Side-chain swaps in an antibody Fv against a bacterial GIY-YIG protein

The target was a bacterial GIY-YIG domain-containing protein: MEYFVYIMTNKSKGTLYIGITNNLIRRVYEHKNELTDGFTKKYKIKRLVHFEVFDYVHNALQREKTLKHWKRDWKIRLIEELNPQWKDLWETICS

The starting binder was an antibody Fv: VH: QITLKESGPTLVKPTQTLTLTCTFSGFSLSTYSIGVSWIRQPPGKALEWLALINYDDVTRNNPSLKSRLTVTKDTSKNQVVLTMTNMDPVDTATYYCARLGIGPYHDYWGQGTLVTVSS VL: DIQMTQSPSSLSTSVGDRVTITCRASQGIEPMLAWYQQKPGKAPKLLIYEAASLQSGVASRFSGSGSGTDFTFTISSLQPEDVATYFCQQKYEKPVTFGQGTKLEIK

In silico complex, binder last:
Amino acid sequence: MEYFVYIMTNKSKGTLYIGITNNLIRRVYEHKNELTDGFTKKYKIKRLVHFEVFDYVHNALQREKTLKHWKRDWKIRLIEELNPQWKDLWETICS
Amino acid sequence: QITLKESGPTLVKPTQTLTLTCTFSGFSLSTYSIGVSWIRQPPGKALEWLALINYDDVTRNNPSLKSRLTVTKDTSKNQVVLTMTNMDPVDTATYYCARLGIGPYHDYWGQGTLVTVSS
Amino acid sequence: DIQMTQSPSSLSTSVGDRVTITCRASQGIEPMLAWYQQKPGKAPKLLIYEAASLQSGVASRFSGSGSGTDFTFTISSLQPEDVATYFCQQKYEKPVTFGQGTKLEIK
Repeated sequence: MEYFVYIMTNKSKGTLYIGITNNLIRRVYEHKNELTDGFTKKYKIKRLVHFEVFDYVHNALQREKTLKHWKRDWKIRLIEELNPQWKDLWETICS
Repeated sequence: QITLKESGPTLVKPTQTLTLTCTFSGFSLSTYSIGVSWIRQPPGKALEWLALINYDDVTRNNPSLKSRLTVTKDTSKNQVVLTMTNMDPVDTATYYCARLGIGPYHDYWGQGTLVTVSS
Repeated sequence: DIQMTQSPSSLSTSVGDRVTITCRASQGIEPMLAWYQQKPGKAPKLLIYEAASLQSGVASRFSGSGSGTDFTFTISSLQPEDVATYFCQQKYEKPVTFGQGTKLEIK
């Protein structure tokens, strides 16, 4: 079973949302189509800009907690390490 | 089981081009967030990061060496290749390849290969 | 480039002693610092990432702390198997740079 910790945004260096799921494609689809009330629907957060894959749920939960407590600048540098153009990774996960 | 291994010549003459191959198993360079770095360590000296290639073919070279370095990958063979031109005796070092894993840290390393540059 | 300066360059202590090694960066890098252990003839092993997070499978006697430019690596009670060279690494920006290392020996 795979677990994903992911970061969504509305624009380059925009509002950041961190989540965890065992089905990344379904969860990002739900965000893109505003199927879940809450923060991501309110701020139109639809672009997947970063994700990490884990084999064990406790490692993913720990990582999500760590990233949620990180300073904004640290999260931006993490994203830009692998995705400096802030591309939407939707096509990557749907391949 | 994740493994990496460096292969190539152990003796190179000054001005020649060094080609080293990193052969790995247990992971794919097609996987998002995964990369491979080349890192060297001259005898008795600090480690020096040389270059990185990641899943999307983006390469990053150490600016002090970037005109001399080329890194390529062959995902079907699970290989990353370092080419370094115009070798000099100061380039004598143990050369490592290492996986850049989650949280961009080098979590798995090859055993290293000593490359001696001399006449 | 970000320079990483370790102190001391070598250290000789007794089994059971507390060991402290410091690493200073030429600019702020928090939390983007890792600590590695390298035994003679072996590849480095990751011990600590993000300044203070213990890598999976690493003994709890190892720890890290620090912020900004100043970081500390600690072995709470030195064991015979801890004889090695220890070094820090920043990943805040490219090129990735390493400290020069601290050689740890037992008296």

Every structure and every effect on binding described here came from computational prediction, and none was measured.

Trial 1 combined H:Y32F, H:I102V and L:E30M (H: and L: mark the binder's heavy and light chains, each numbered sequentially, and target residues have no prefix). H:Tyr32 had hydrogen-bonded to His50 and packed against it, Phe51, Leu82 and Leu89. H:Ile102 had rested on Glu52 and Phe54, and L:Glu30 on Trp74, with a backbone hydrogen bond. With these swaps, predicted binding ended up much like that of the starting design, which remained the reference, the best design so far. No reliable pose emerged to show the new contacts.

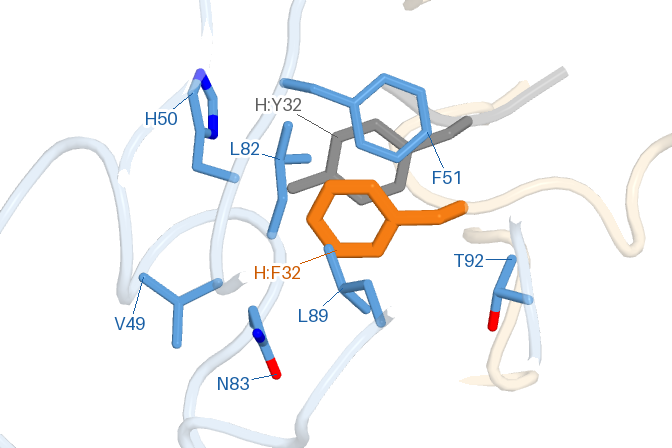
H:Y32F near His50, Phe51, Leu82 and Leu89, with the old side chain gray, the new one orange and target residues blue. The close-ups each come from a single predicted structure, whose polar contacts are dashed; a bond that most other predictions lack is treated as absent in the text.

Trial 2 made L:P31I in CDR-L1, where the proline had lain against Trp70 and Trp74. The swap probably left the binder holding about as tightly as the reference, by prediction. The isoleucine could not be placed with confidence, and the swap was set aside.

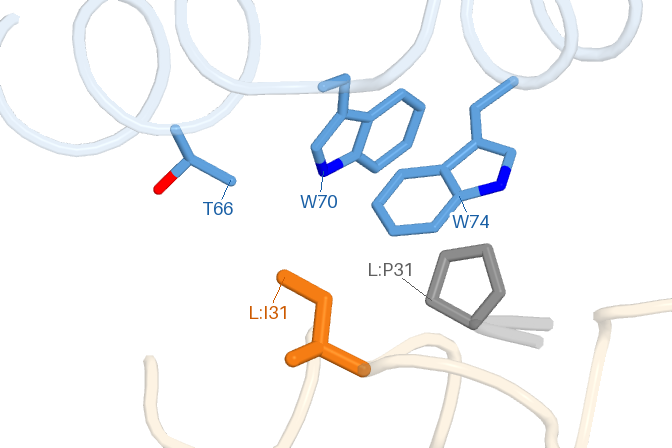
L:P31I beside Trp70 and Trp74.

Trial 3 paired L:P31W, at the same proline, with L:Y92W in CDR-L3, where the tyrosine had packed against Arg77 and made a backbone hydrogen bond to it. Modelled with the target, the variant was seemingly a weaker binder than the reference. Two indole rings may have been too bulky, although the pose was too uncertain to tell.

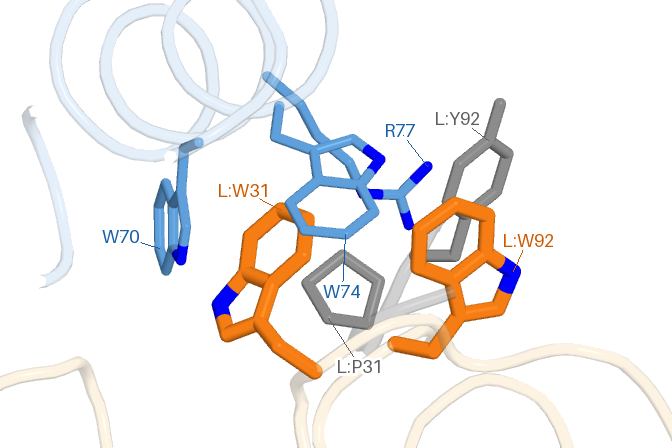
L:P31W and L:Y92W with Trp70, Trp74 and Arg77.

Trial 4 introduced H:S33W and L:K94R. H:Ser33, in CDR-H1, had only grazed Phe51 and Leu82, while L:Lys94 had formed a salt bridge with Glu81. With both swapped, the binder ended up weaker in the prediction. Its pose was unresolved, but since arginine preserves the positive charge, crowding by the tryptophan was one plausible cause.

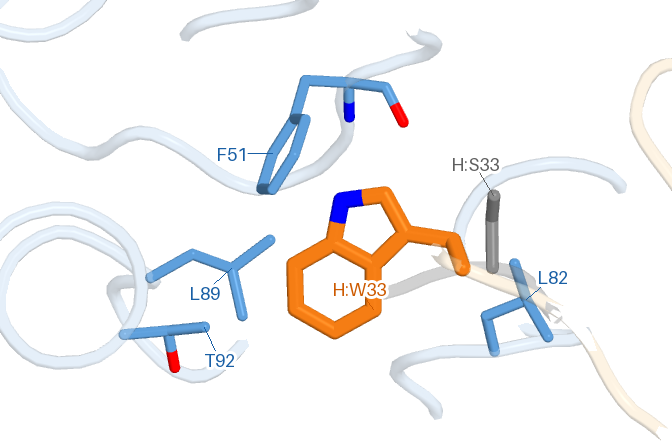
H:S33W laid onto the earlier design's pose, near Phe51, Leu82 and Leu89.

Trial 5 joined L:P31I to L:Y92K, changing the residues that had met the two target tryptophans and Arg77. The pair probably left predicted affinity where it was, and neither swap was kept. L:Ile31 touched both tryptophans, and L:Lys92 retained the packing and backbone hydrogen bond with Arg77 despite bringing a like charge close. A main-chain bond needs no particular side chain, which may have helped. Nearby, L:Glu30 exchanged its backbone bond to Trp74 for another hydrogen bond to that residue, and L:Met32 lost Trp70.

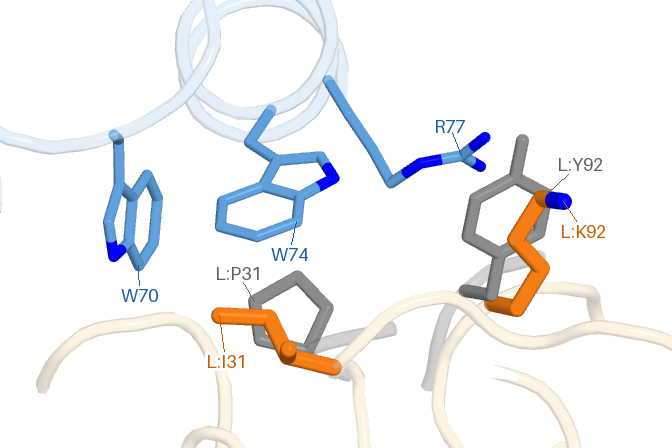
L:Y92K and L:P31I with Trp70, Trp74 and Arg77.

Trial 6 made L:K91R and L:Y92F. The lysine had brushed Glu81, and the tyrosine had leaned on Arg77. In the modelled complex, this variant seemed no different from the reference as a binder. Its contacts were uncertain, but both swaps were conservative, preserving a charge and an aromatic ring.

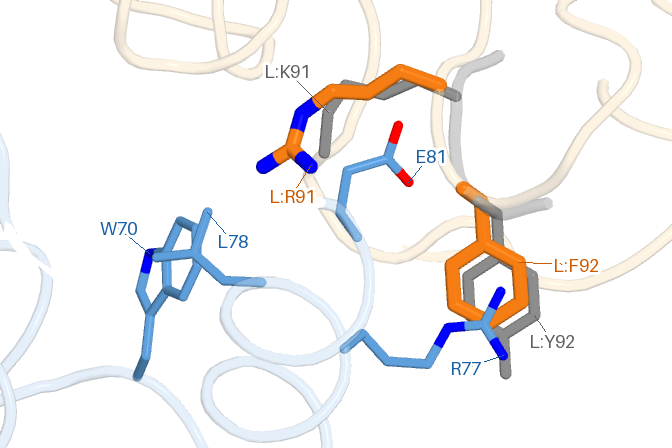
L:Y92F and L:K91R near Arg77, Leu78 and Glu81.

Trial 7 combined H:P104K in CDR-H3, where the proline had packed against Glu81, with L:E30V at the Trp74 contact. Once these were swapped in, the binder came out weaker by prediction. Without a dependable pose, the loss could not be assigned to either.

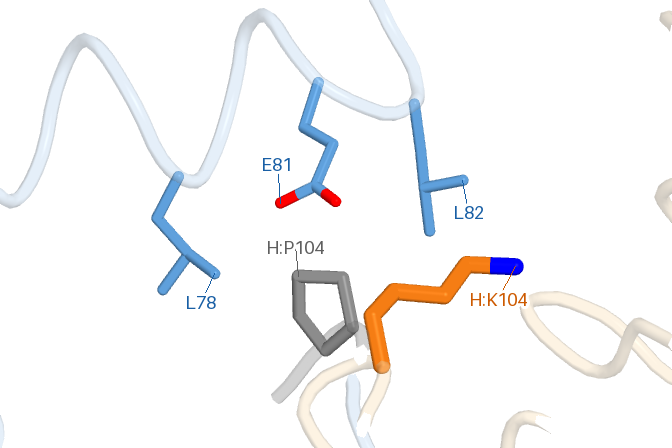
H:P104K near Leu78, Glu81 and Leu82.

Trial 8 made H:S33F and L:E30W, enlarging the serine at the edge of Phe51 and Leu82 and the glutamate on Trp74. The swaps probably left the binder holding less tightly, as computed. No clear pose was obtained, though a second loss with an aromatic residue at H:33 suggested limited room there.

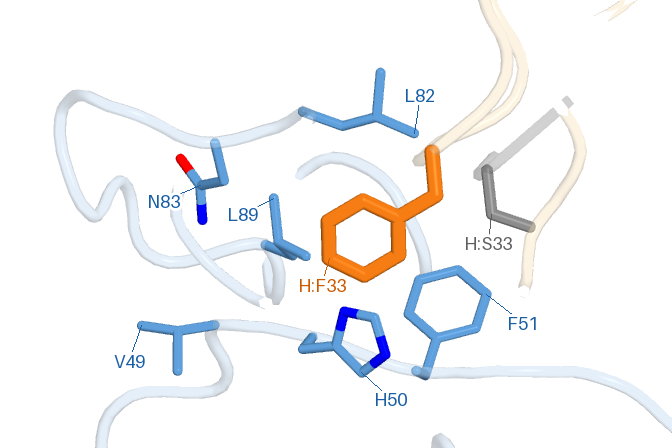
H:S33F near Phe51, Leu82 and Leu89.

Trial 9 made L:Y92M alone, replacing the ring against Arg77 with a flexible thioether chain. The modelled variant appeared to be a weaker binder. Its geometry was unsettled, and loss of the ring was at best a partial explanation, since lysine had been tolerated here.

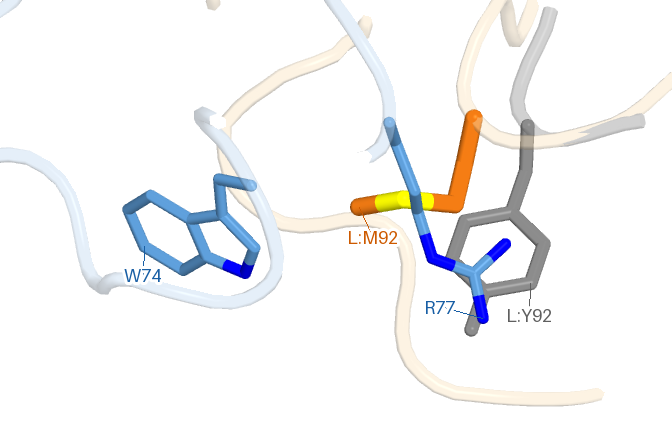
L:Y92M beside Trp74 and Arg77.

Trial 10 made L:P31F, at the proline against Trp70 and Trp74. With phenylalanine swapped in, expected binding ended up level with the reference. An extra aromatic ring thus offered no evident advantage, and how it sat remained unclear.

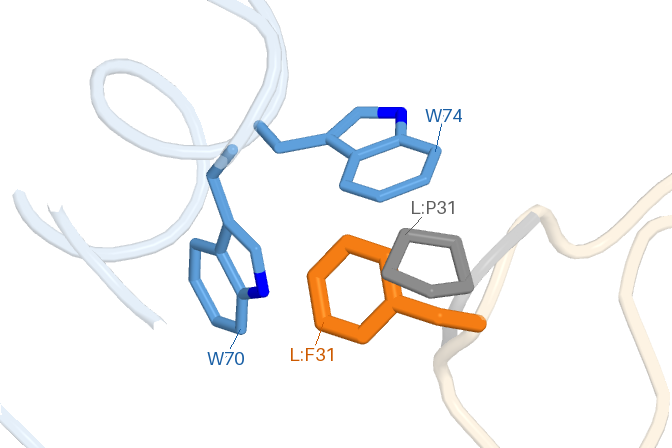
L:P31F beside Trp70 and Trp74.

Trial 11 combined H:Y32S, L:M32G and L:Y92T. H:Tyr32 had covered the patch around Phe51, L:Met32 had touched Trp70 and Trp74, and L:Tyr92 had met Arg77. Together the swaps probably loosened binding, according to the prediction. Shrinking all three side chains may have removed too much packing surface, but there was no trustworthy pose to confirm this.

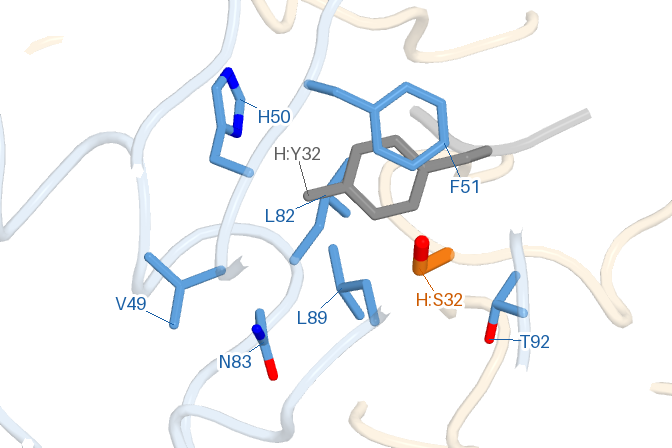
H:Y32S near His50, Phe51, Leu82 and Leu89.

Trial 12 made L:Y92D, putting an acid where the tyrosine had lain along Arg77. Modelled in the complex, the variant seemed a weaker binder and had no well-defined pose. Charge pairing alone would have favored aspartate over lysine, so the short side chain perhaps packed too poorly or cost too much to desolvate.

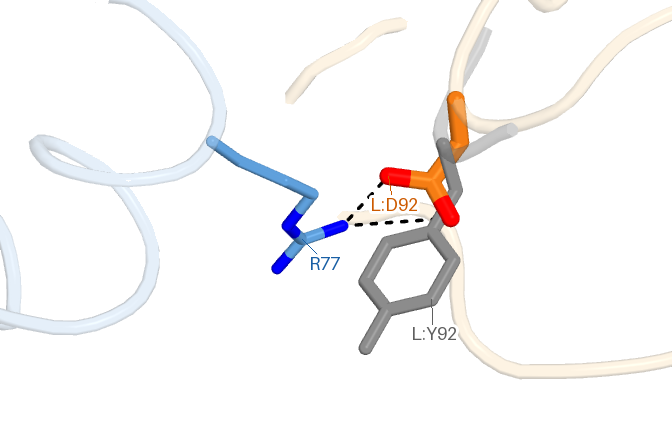
L:Y92D beside Arg77.

Trial 13 made H:Y32M, removing the tyrosine that had bonded to His50 and touched Phe51, Leu82 and Leu89. With methionine in its place, the binder ended up predicted to bind much like the reference, still the starting design. The new contacts were unresolved, but the result suggested that the tyrosine's ring and hydroxyl were dispensable.

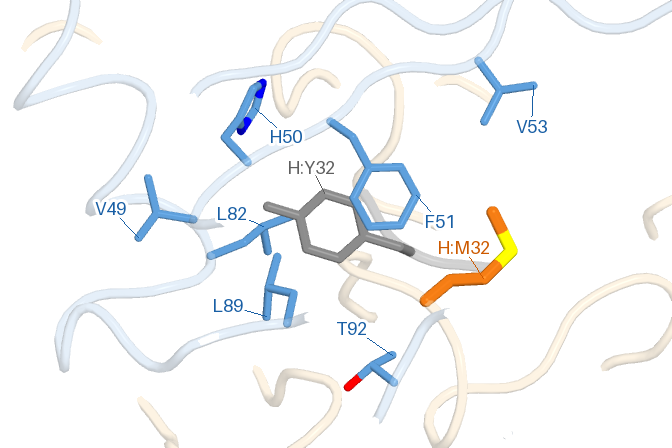
H:Y32M near His50, Phe51, Leu82 and Leu89.

Trial 14 brought together H:P104T, L:P31I and L:V96W. H:Pro104 had rested on Glu81 and L:Pro31 on the two tryptophans, while L:Val96 in CDR-L3 had made no steady target contact. These swaps probably left the binder holding far more tightly, by prediction, and the variant became the reference. The pose shifted, with H:Thr104 against Leu82, L:Ile31 against Trp70 and Trp74, and L:Trp96 just reaching Glu81. H:Tyr55 gained a hydrogen bond to the Leu82 backbone and L:Ser56 one to Asn59, while L:Glu30 lost its backbone bond to Trp74 and L:Met32 its contact with Trp70. Because L:P31I alone had been neutral, the gain presumably required one or both of the other swaps, perhaps through reseating the binder.

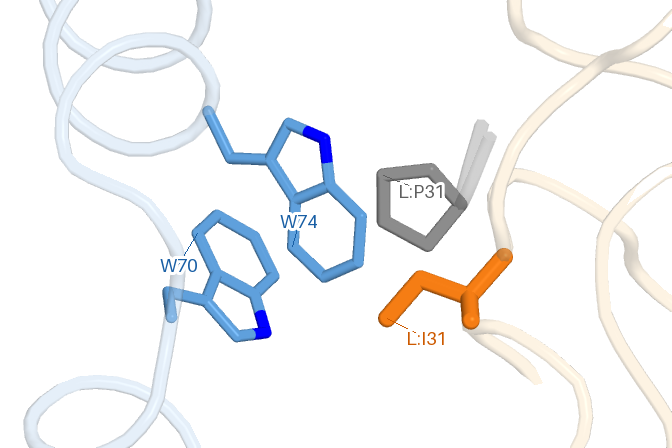
L:P31I with Trp70 and Trp74.

Trial 15 applied H:T104P and L:E30D to this new reference. The threonine had touched Leu82, and the glutamate had packed against Trp74 and hydrogen-bonded to it. The modelled variant was seemingly a far weaker binder and was dropped. H:Pro104 lay against Leu78 and Glu81, while L:Asp30 kept both interactions with Trp74. Hydrogen bonds from L:Ser56 to Asn59 and from L:Tyr92 to Arg77 disappeared, although H:Tyr32 gained one to the Val49 backbone. Proline may have constrained CDR-H3 unfavorably, but the shorter acid could also have contributed.

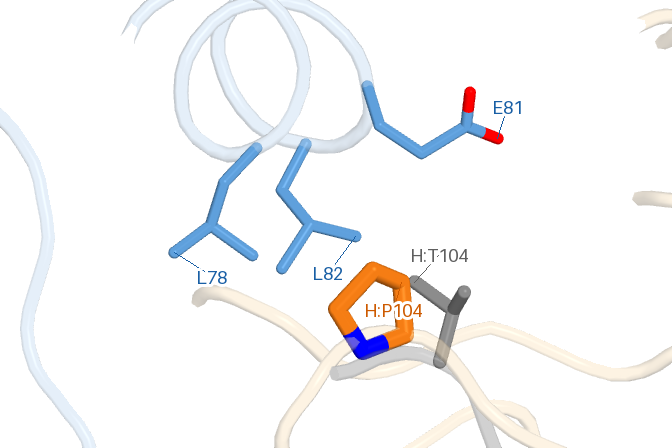
H:T104P near Leu78, Glu81 and Leu82.

Trial 16 made H:Y32T and H:S33V. The tyrosine had spanned His50, Phe51, Leu82 and Leu89, whereas the serine had scarcely reached Phe51 and Leu82. With both swapped in, the binder ended up stronger in the prediction and became the reference. H:Thr32 touched only Phe51, and H:Val33 packed against Phe51, Leu82 and Leu89. In CDR-H2, H:Asn54 took over the bond to the Leu82 backbone from H:Tyr55, which now met Leu89, and H:Asp56 formed a salt bridge with Lys87. L:Ile31 lost Trp70, and L:Ser56 its bond to Asn59. The two compact, branched residues may have covered the hydrophobic patch while letting CDR-H2 approach.

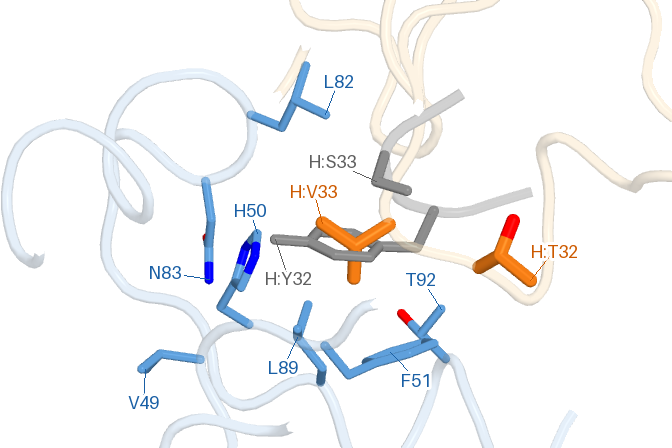
H:Y32T and H:S33V near His50, Phe51, Leu82 and Leu89.

Trial 17 made L:M32F in CDR-L1, where the methionine had packed against Trp74 and Arg77. The swap probably tightened binding, as computed, and was kept. L:Phe32 met the same two residues, and L:Ile31 regained Trp70. A flat, rigid ring plausibly suited the indole and guanidinium groups better than a flexible chain had.

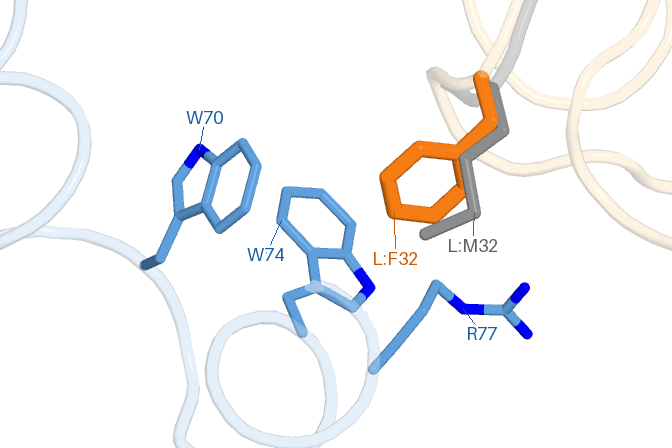
L:M32F with Trp70, Trp74 and Arg77.

This variant was the best overall, with predicted binding far stronger than at the start and a confidently modelled interface. It carried H:Y32T, H:S33V, H:P104T, L:P31I, L:M32F and L:V96W: VH: QITLKESGPTLVKPTQTLTLTCTFSGFSLSTTVIGVSWIRQPPGKALEWLALINYDDVTRNNPSLKSRLTVTKDTSKNQVVLTMTNMDPVDTATYYCARLGIGTYHDYWGQGTLVTVSS VL: DIQMTQSPSSLSTSVGDRVTITCRASQGIEIFLAWYQQKPGKAPKLLIYEAASLQSGVASRFSGSGSGTDFTFTISSLQPEDVATYFCQQKYEKPWTFGQGTKLEIK

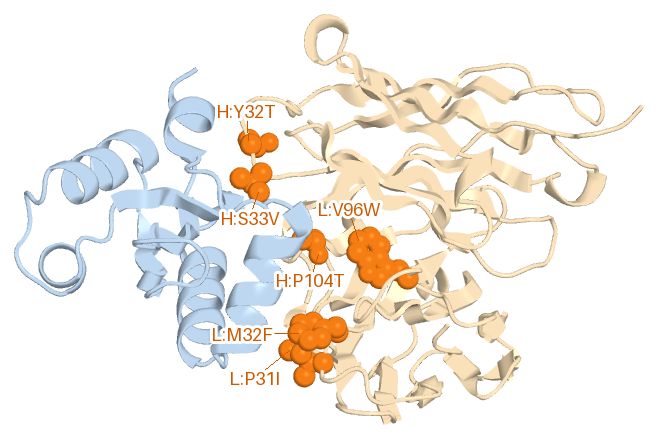
The whole final complex, with the target pale blue, the binder pale orange and side chains that differ from the start as orange spheres.

The predictions favored a binder that covered two hydrophobic areas of the target. At Phe51, Leu82 and Leu89, they preferred the compact pair H:Thr32 and H:Val33, supported by H:Tyr55 and H:Thr104. At Trp70, Trp74 and the neighboring Arg77, they preferred an aromatic ring at L:32, the only gain traced to a single swap, accompanied by L:Glu30, L:Tyr92 and a nonpolar residue at the more tolerant L:31. H:Ile102 against Glu52, Phe54 and Arg63, and L:Trp96 against Glu81, added packing. Around these lay salt bridges from L:Glu30 to Lys71, L:Glu50 to Arg63, L:Lys94 to Glu81 and H:Asp56 to Lys87, whose separate contributions were not isolated.

The predictions disfavored methionine and aspartate at L:92, even though an acid might seem a natural partner for Arg77. On the less certain evidence of combined swaps, they also argued against large aromatics at H:33, proline or lysine at H:104, tryptophans at both L:31 and L:92, and shrinking several packing residues at once.